The target is a STAS domain-containing protein from Arthrobacter.

Target sequence: MSSRLKALVQMDLECSHARIEIRGSVDARNVQALYVVAKRTNAIMPGLDIFLDLKRATVLPEVMEQLLHYAEARQLPTRIDPAQSECRLSVSASAVPAQSPSALALAA

Starting antibody Fv: VH: EVQLQQSGPELVKPGASVKMSCKASGYSSTADALNWVKQSHGKSLEWIGRIYMGPGNPFYNQKFKGKATLTVDKSSRTAHMELRSLTSADSALYFCVRYAVEDGLIQFYWGQGTTVTVSS VL: DILLTQSPAILSVSPGERVSFSCRASQSYYYYNHWYQQRTNGSPRLVIKYTTNSESGIPSRFSGSGSGTDFTLSINSVESEDIADYYCQQANPIAWTFGGGTKLEIK

In silico complex, binder last:
Amino acid sequence: MSSRLKALVQMDLECSHARIEIRGSVDARNVQALYVVAKRTNAIMPGLDIFLDLKRATVLPEVMEQLLHYAEARQLPTRIDPAQSECRLSVSASAVPAQSPSALALAA
Amino acid sequence: EVQLQQSGPELVKPGASVKMSCKASGYSSTADALNWVKQSHGKSLEWIGRIYMGPGNPFYNQKFKGKATLTVDKSSRTAHMELRSLTSADSALYFCVRYAVEDGLIQFYWGQGTTVTVSS
Amino acid sequence: DILLTQSPAILSVSPGERVSFSCRASQSYYYYNHWYQQRTNGSPRLVIKYTTNSESGIPSRFSGSGSGTDFTLSINSVESEDIADYYCQQANPIAWTFGGGTKLEIK
Repeated sequence: MSSRLKALVQMDLECSHARIEIRGSVDARNVQALYVVAKRTNAIMPGLDIFLDLKRATVLPEVMEQLLHYAEARQLPTRIDPAQSECRLSVSASAVPAQSPSALALAA
Repeated sequence: EVQLQQSGPELVKPGASVKMSCKASGYSSTADALNWVKQSHGKSLEWIGRIYMGPGNPFYNQKFKGKATLTVDKSSRTAHMELRSLTSADSALYFCVRYAVEDGLIQFYWGQGTTVTVSS
Repeated sequence: DILLTQSPAILSVSPGERVSFSCRASQSYYYYNHWYQQRTNGSPRLVIKYTTNSESGIPSRFSGSGSGTDFTLSINSVESEDIADYYCQQANPIAWTFGGGTKLEIK
């Protein structure tokens, strides 16, 4: 049942914001769908700040680590976005430790 | 498989600066990070910081802010670390470490290290 | 800031004995610990990732365990090639922290 990921996209084009709310379980098999949603959202307008809201999702820890990596890199996986356009992705997850200012900056 | 090639050993005087390089060969993604790790005389390992190959933005361990400067040259796939105002405490082995996600798996690739010796 | 405390600093055992390396974190985040082996004049080599997962090519005698703040690397029958320094690491979320290391010696 690897397809139990649900995504809701909410746009605020006046503020150049998008929020992607994820529900269900996120694992190595279905995380690619999350990246596809992020790529489509990023293509809507230049300079979009995308907030990935994982507060209501269950995310495998190794998948969380790669999500934080891509958020800090401001890029999506090459297989998903061959152009490697800037993607200003922030991760909102209350389980992320707040011990590092860099981690908070990624979440912002 | 990506291999990392670091520049050769450096013998420098106190107060000087040194700049070392780390070059990735083979395939690499602009989303990859190159991390730098200091290994001191007592074998302890300390993370210095990282820099992303694509955007080129560095992130530093606060302990090393002002000591280390990380840069990247995307065209040659080469990262650099400059250490300034050298003291004997900076004598160490410095590793570059590529952090990458390949086929959904996190991978660490370690360079061979660059020895820095600060001697009066 | 996470502090990783490894104990003891030196383990000295006979060939074939079981040995355990201890790593204690000052905070309980993400539950993940990576373990590295570093032989003399070599680069660190990842042996265990995410607390329990053996890296490809690592002998089955190596295993990892732990949760919360306490993490263990075990070698169930030590061989001479296992002489090395062993380090624990936490690489999550962004900052990397290493333990001080434990040296394995064979009598």

Every structure and outcome here is a model's prediction, and none has been measured.

We begin with L:A91->G, where the alanine only grazes target E65. H: and L: mark the binder's heavy and light chains, each numbered sequentially, and unprefixed residues are the target's. The glycine form of the binder is predicted to grip the target more tightly. Glycine also just grazes E65, but its neighbours adjust: L:P93 now packs against E65 and H:V101 against H69, while H:Y99 and L:Y50 each lose a contact with E65. The benefit may come from letting the loops settle differently. This becomes the parent sequence, our best so far.

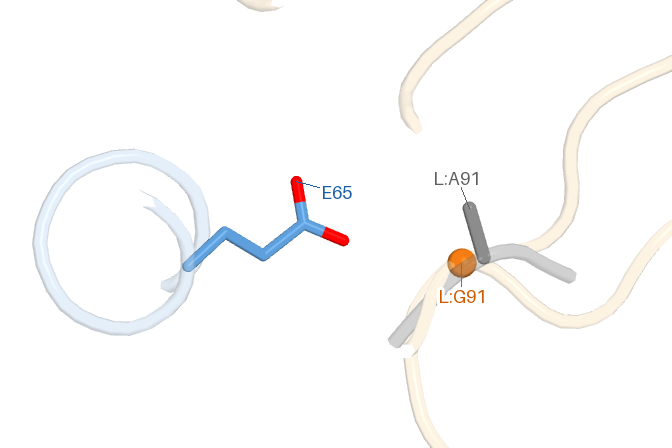
L:A91->G beside target E65, with the old side chain gray, the new one orange and the target's residues blue. Here and below, any dashes link polar atoms that lie close in one sampled model; a bond that most other predictions lack is treated as absent in the text.

The second trial is H:R50->E/L:Y31->R. The arginine forms a salt bridge with E72, and the tyrosine has no steady partner. Applied to the parent sequence, the pair is predicted to strongly disfavor binding. No reliable pose emerges. Placing a glutamate opposite E72 plausibly turns attraction into repulsion, though we cannot separate the two substitutions.

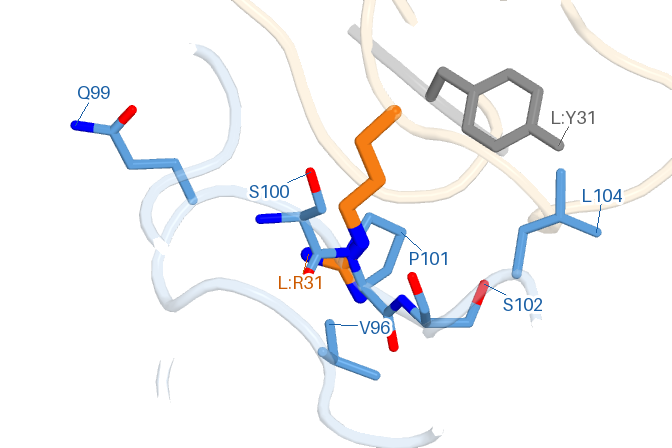
L:Y31->R laid onto the parent's pose, near target V96, Q99, S100 and P101.

Next is H:D32->G, at an aspartate with no lasting target contact. Introduced into this binder, it is a large setback for predicted binding. The variant cannot be placed with confidence, and the contacts don't explain why. Perhaps glycine loosens a loop that needs to hold its shape.

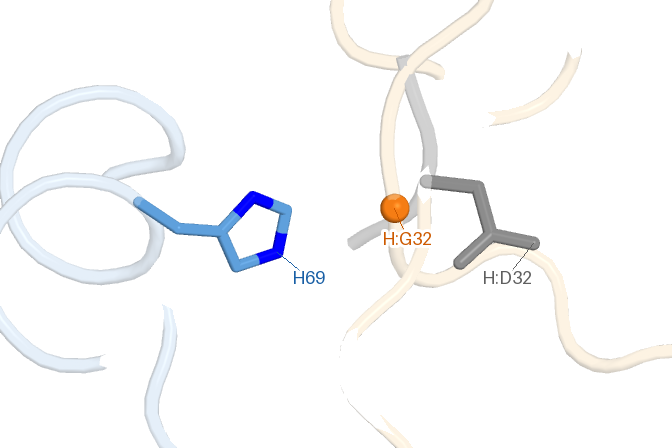
H:D32->G near target H69.

L:Y30->M replaces a tyrosine that just brushes S100. As far as modelled binding goes, it is detrimental. Methionine skims P61, M64, S94 and A98 without settling against any of them, so a flexible chain may be a poor stand-in for the ring.

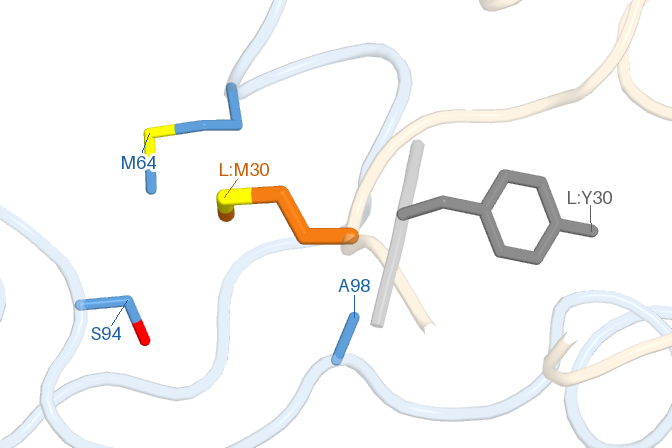
L:Y30->M near target M64, S94 and A98, with the parent laid onto the new pose.

Now consider H:V101->I in CDR-H3, where valine rests against Q66 and H69. This substitution is predicted to improve binding to the target. Isoleucine keeps both contacts and adds Y70, and elsewhere L:Y30 picks up P97. One extra carbon probably fills the space along the target's helix better. We carry it forward.

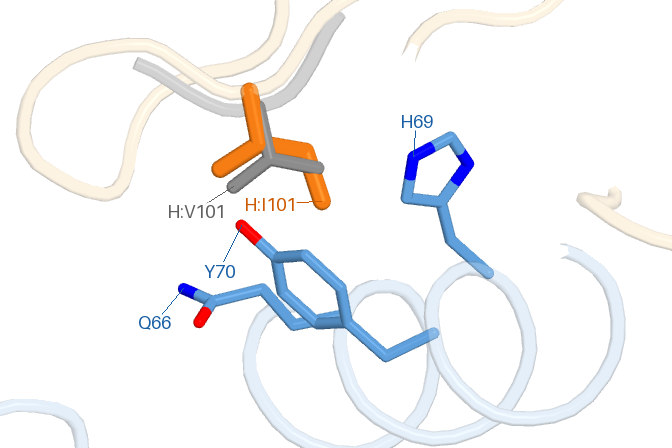
H:V101->I with target Q66, H69 and Y70.

The sixth trial is H:Y52->L/L:Y30->L. H:Y52 lies against H69, E72 and A73 and hydrogen-bonds to E72. In this parent, L:Y30 bonds to the backbone of V59 and contacts P61, M64, V96 and P97. The double-leucine form is expected to grip the target far less tightly. It has no trustworthy pose. Losing two rings and their hydroxyls is a likely cause, but either position could be responsible.

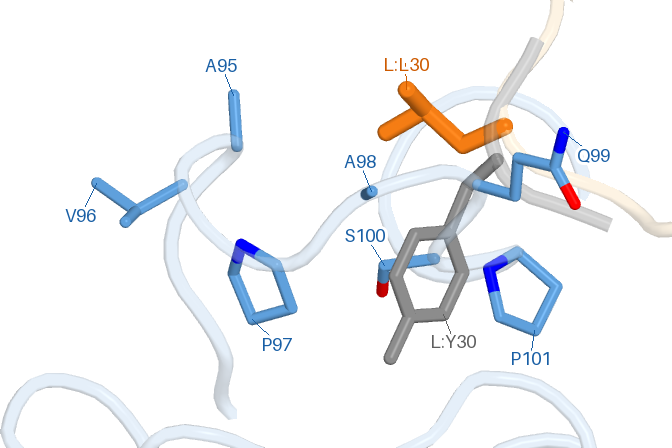
L:Y30->L beside the target stretch from A95 to P101.

H:Y52->W/H:G104->N changes the same heavy-chain tyrosine, along with a glycine whose backbone hydrogen-bonds to Q66. Applied to the parent sequence, this pair heavily disfavors computed binding. Again the pose is uncertain. Tryptophan lacks the hydroxyl, and asparagine may strain CDR-H3, though neither is tested alone.

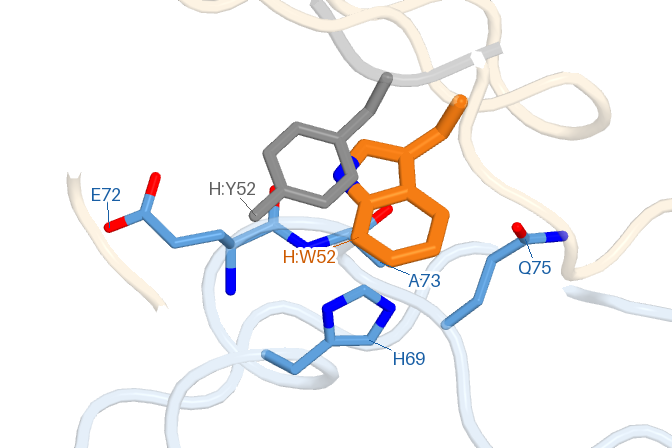
H:Y52->W with target H69, E72, A73 and Q75.

Staying in CDR-H2, H:F59->L replaces a ring that leans on E72. In the prediction, it is a roughly neutral change for binding. Leucine makes no steady contact, the pose shifts, and H:Y52 trades its hydrogen bond to E72 for one to H69. The ring seems dispensable, but the parent sequence stays as it is.

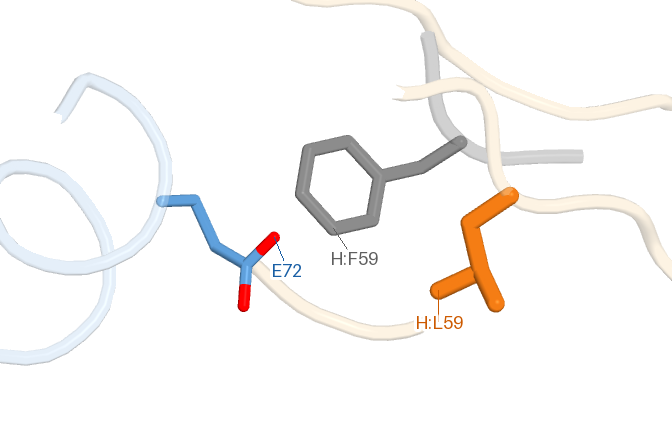
H:F59->L beside target E72.

The ninth trial is H:A31->L/H:P55->R. The alanine touches Y70 and hydrogen-bonds through its backbone to H69 and Q75, while the proline sits against A73 and R74. As far as predicted binding goes, the pair is highly beneficial. In a shifted pose, leucine packs against H69 and Y70. Arginine lies along E86 and hydrogen-bonds to the backbones of R74, Q84 and S85, and H:T30 gains contacts with P77 and T78. Both a larger nonpolar surface and a long hydrogen-bond donor could help. The two substitutions enter the parent sequence together.

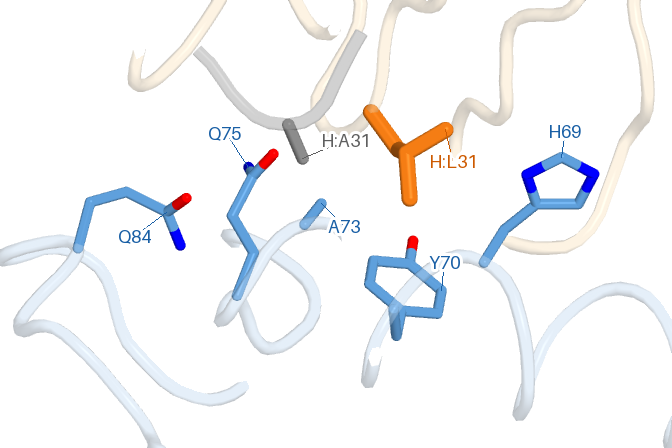
H:A31->L among target H69, Y70, A73, Q75 and Q84.

H:R55->Q then changes only that arginine, with its three backbone partners. The substitution is predicted to impair binding. The pose moves, and glutamine hardly reaches A73, R74 and E86. This suggests that arginine's length and multiple donors matter for holding the target's loops.

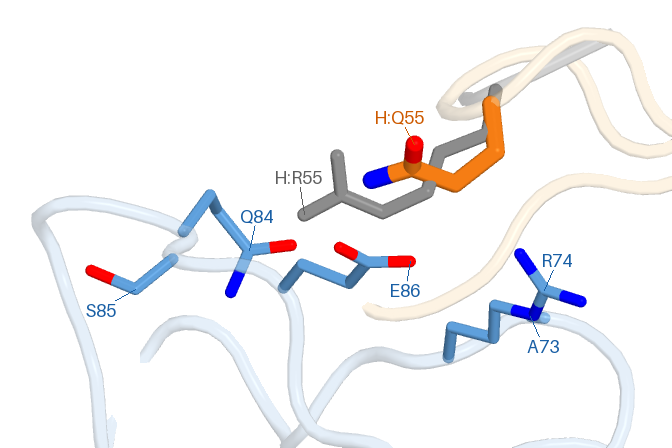
H:R55->Q with target A73, R74, Q84, S85 and E86.

Over in CDR-L1, L:Y29->S replaces a tyrosine resting on A95. The serine form is modelled to grip the target much less tightly. Serine merely brushes P97, and the binder shifts, with H:T30 losing contacts to Q75, P77 and T78. The ring may brace the binder's orientation, since one lost contact hardly explains so large an effect.

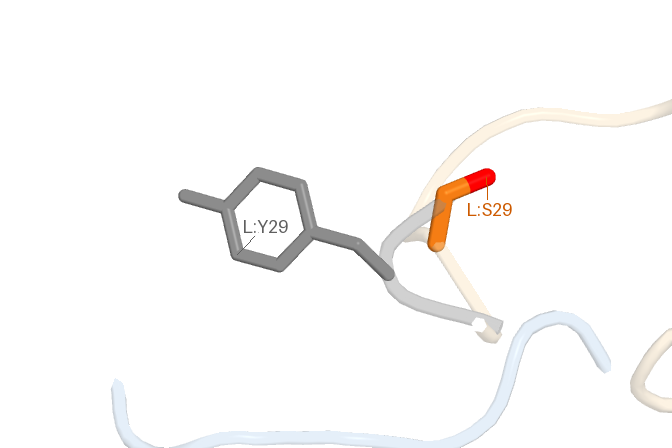
L:Y29->S with the parent laid onto the new pose, and no target residue near enough to draw.

L:Y50->V, in CDR-L2, concerns a tyrosine that covers P61 and E62 and hydrogen-bonds to E65. Applied to the parent sequence, it is expected to disfavor binding. The pose shifts, and valine keeps only E62. It is probably too short to span this part of the helix, and it has no hydroxyl to offer E65.

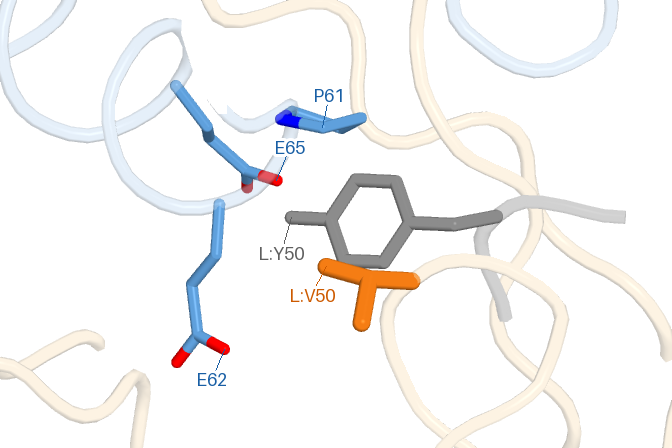
L:Y50->V with target P61, E62 and E65.

Next comes L:P93->F in CDR-L3, where proline nestles against E65 and L68. Introduced into this binder, it is about neutral for predicted binding. Phenylalanine finds no steady partner, which suggests that the proline's contacts contribute little. The parent keeps its proline.

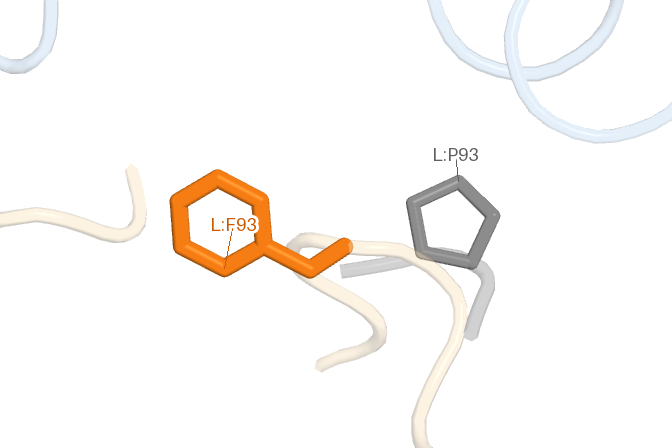
L:P93->F with the parent laid onto the new pose, and no target residue within drawing range.

H:Y99->L replaces a CDR-H3 tyrosine that hydrogen-bonds to E65 and presses against both E65 and H69. As far as computed binding goes, it is detrimental. Leucine retains only H69, in a shifted pose. As with L:Y50, losing a hydroxyl directed at E65 is a likely cost, though the ring goes too.

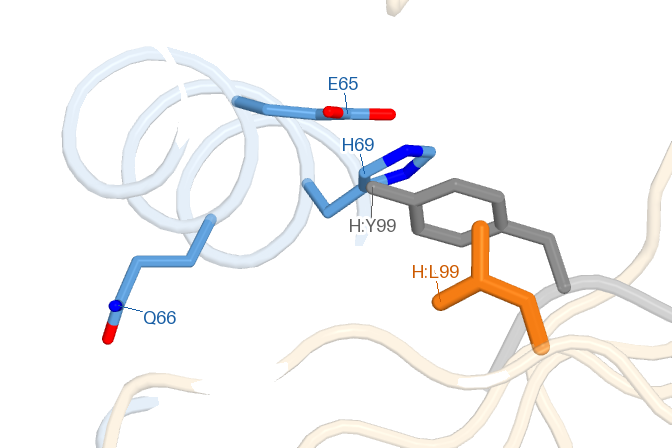
H:Y99->L with target E65, Q66 and H69.

L:Y31->T changes a tyrosine that by now lies against P97 and A98. It has essentially no predicted effect on binding. Threonine makes no lasting contact, so this packing appears optional. The hydrogen bond from H:T30 to T78 also disappears, making its loss a weak explanation for earlier setbacks. The parent sequence is unchanged.

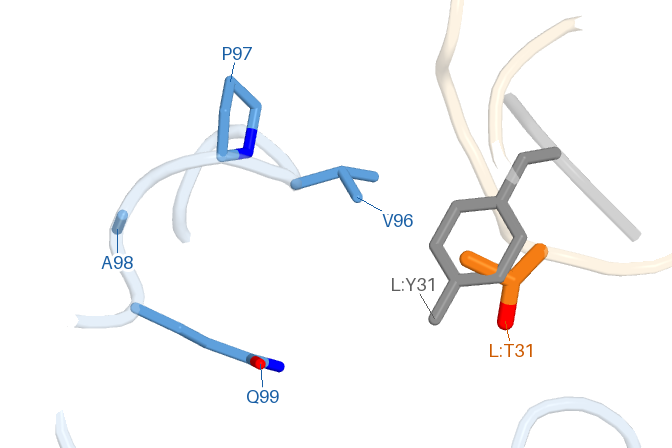
L:Y31->T near target V96, P97, A98 and Q99.

H:S28->T/H:L31->A replaces a serine with no steady contact and reverts the leucine lying on H69 and Y70. This form is predicted to grip the target less tightly. Threonine also finds no partner. The pose shifts, and alanine touches Y70 and Q75 and regains its backbone bond to H69. Losing leucine's bulk is the likelier cause, although the threonine cannot be ruled out.

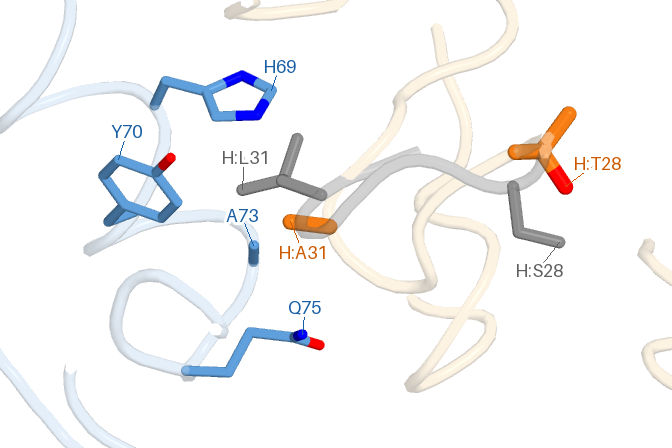
H:S28->T/H:L31->A with target H69, Y70, A73 and Q75.

The best design overall carries H:A31->L/H:P55->R/H:V101->I/L:A91->G. It is predicted to bind far better than the starting antibody, with a confidently modelled interface.

Final sequence: VH: EVQLQQSGPELVKPGASVKMSCKASGYSSTLDALNWVKQSHGKSLEWIGRIYMGRGNPFYNQKFKGKATLTVDKSSRTAHMELRSLTSADSALYFCVRYAIEDGLIQFYWGQGTTVTVSS VL: DILLTQSPAILSVSPGERVSFSCRASQSYYYYNHWYQQRTNGSPRLVIKYTTNSESGIPSRFSGSGSGTDFTLSINSVESEDIADYYCQQGNPIAWTFGGGTKLEIK

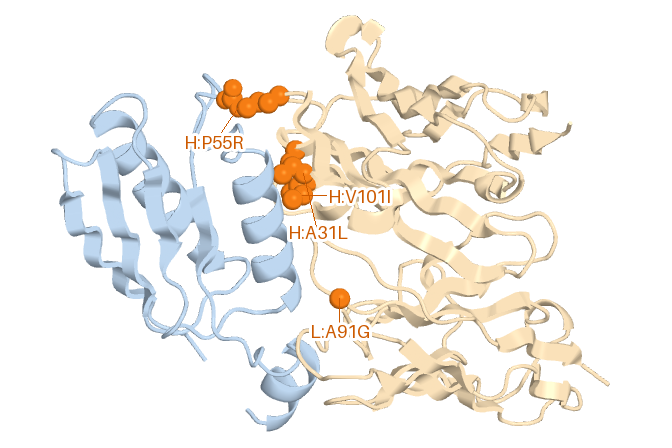
The final complex, with the target pale blue, the binder pale orange and side chains that differ from the start as orange spheres.

So what does this target want from a binder? Along its helical surface, the predictions favor tyrosines at H:Y99 and L:Y50 to hydrogen-bond with E65, and sizeable aliphatic side chains around Q66, H69 and Y70, namely H:I101 and probably H:L31. Opposite E72, they favor keeping the positive charge of H:R50 and the ring and hydroxyl of H:Y52, though that evidence comes from paired substitutions.

At the target's loops, they favor a long donor, H:R55, to reach the backbone, and aromatic rings at L:Y29 and probably L:Y30. They also prefer the tiny L:G91 and the original H:D32, despite little direct contact. H:F59, L:P93 and L:Y31 each tolerate the single substitution tried. What the predictions advise against is shrinking the key tyrosines, shortening H:R55, replacing H:D32 with glycine and, most likely, setting an acid opposite E72.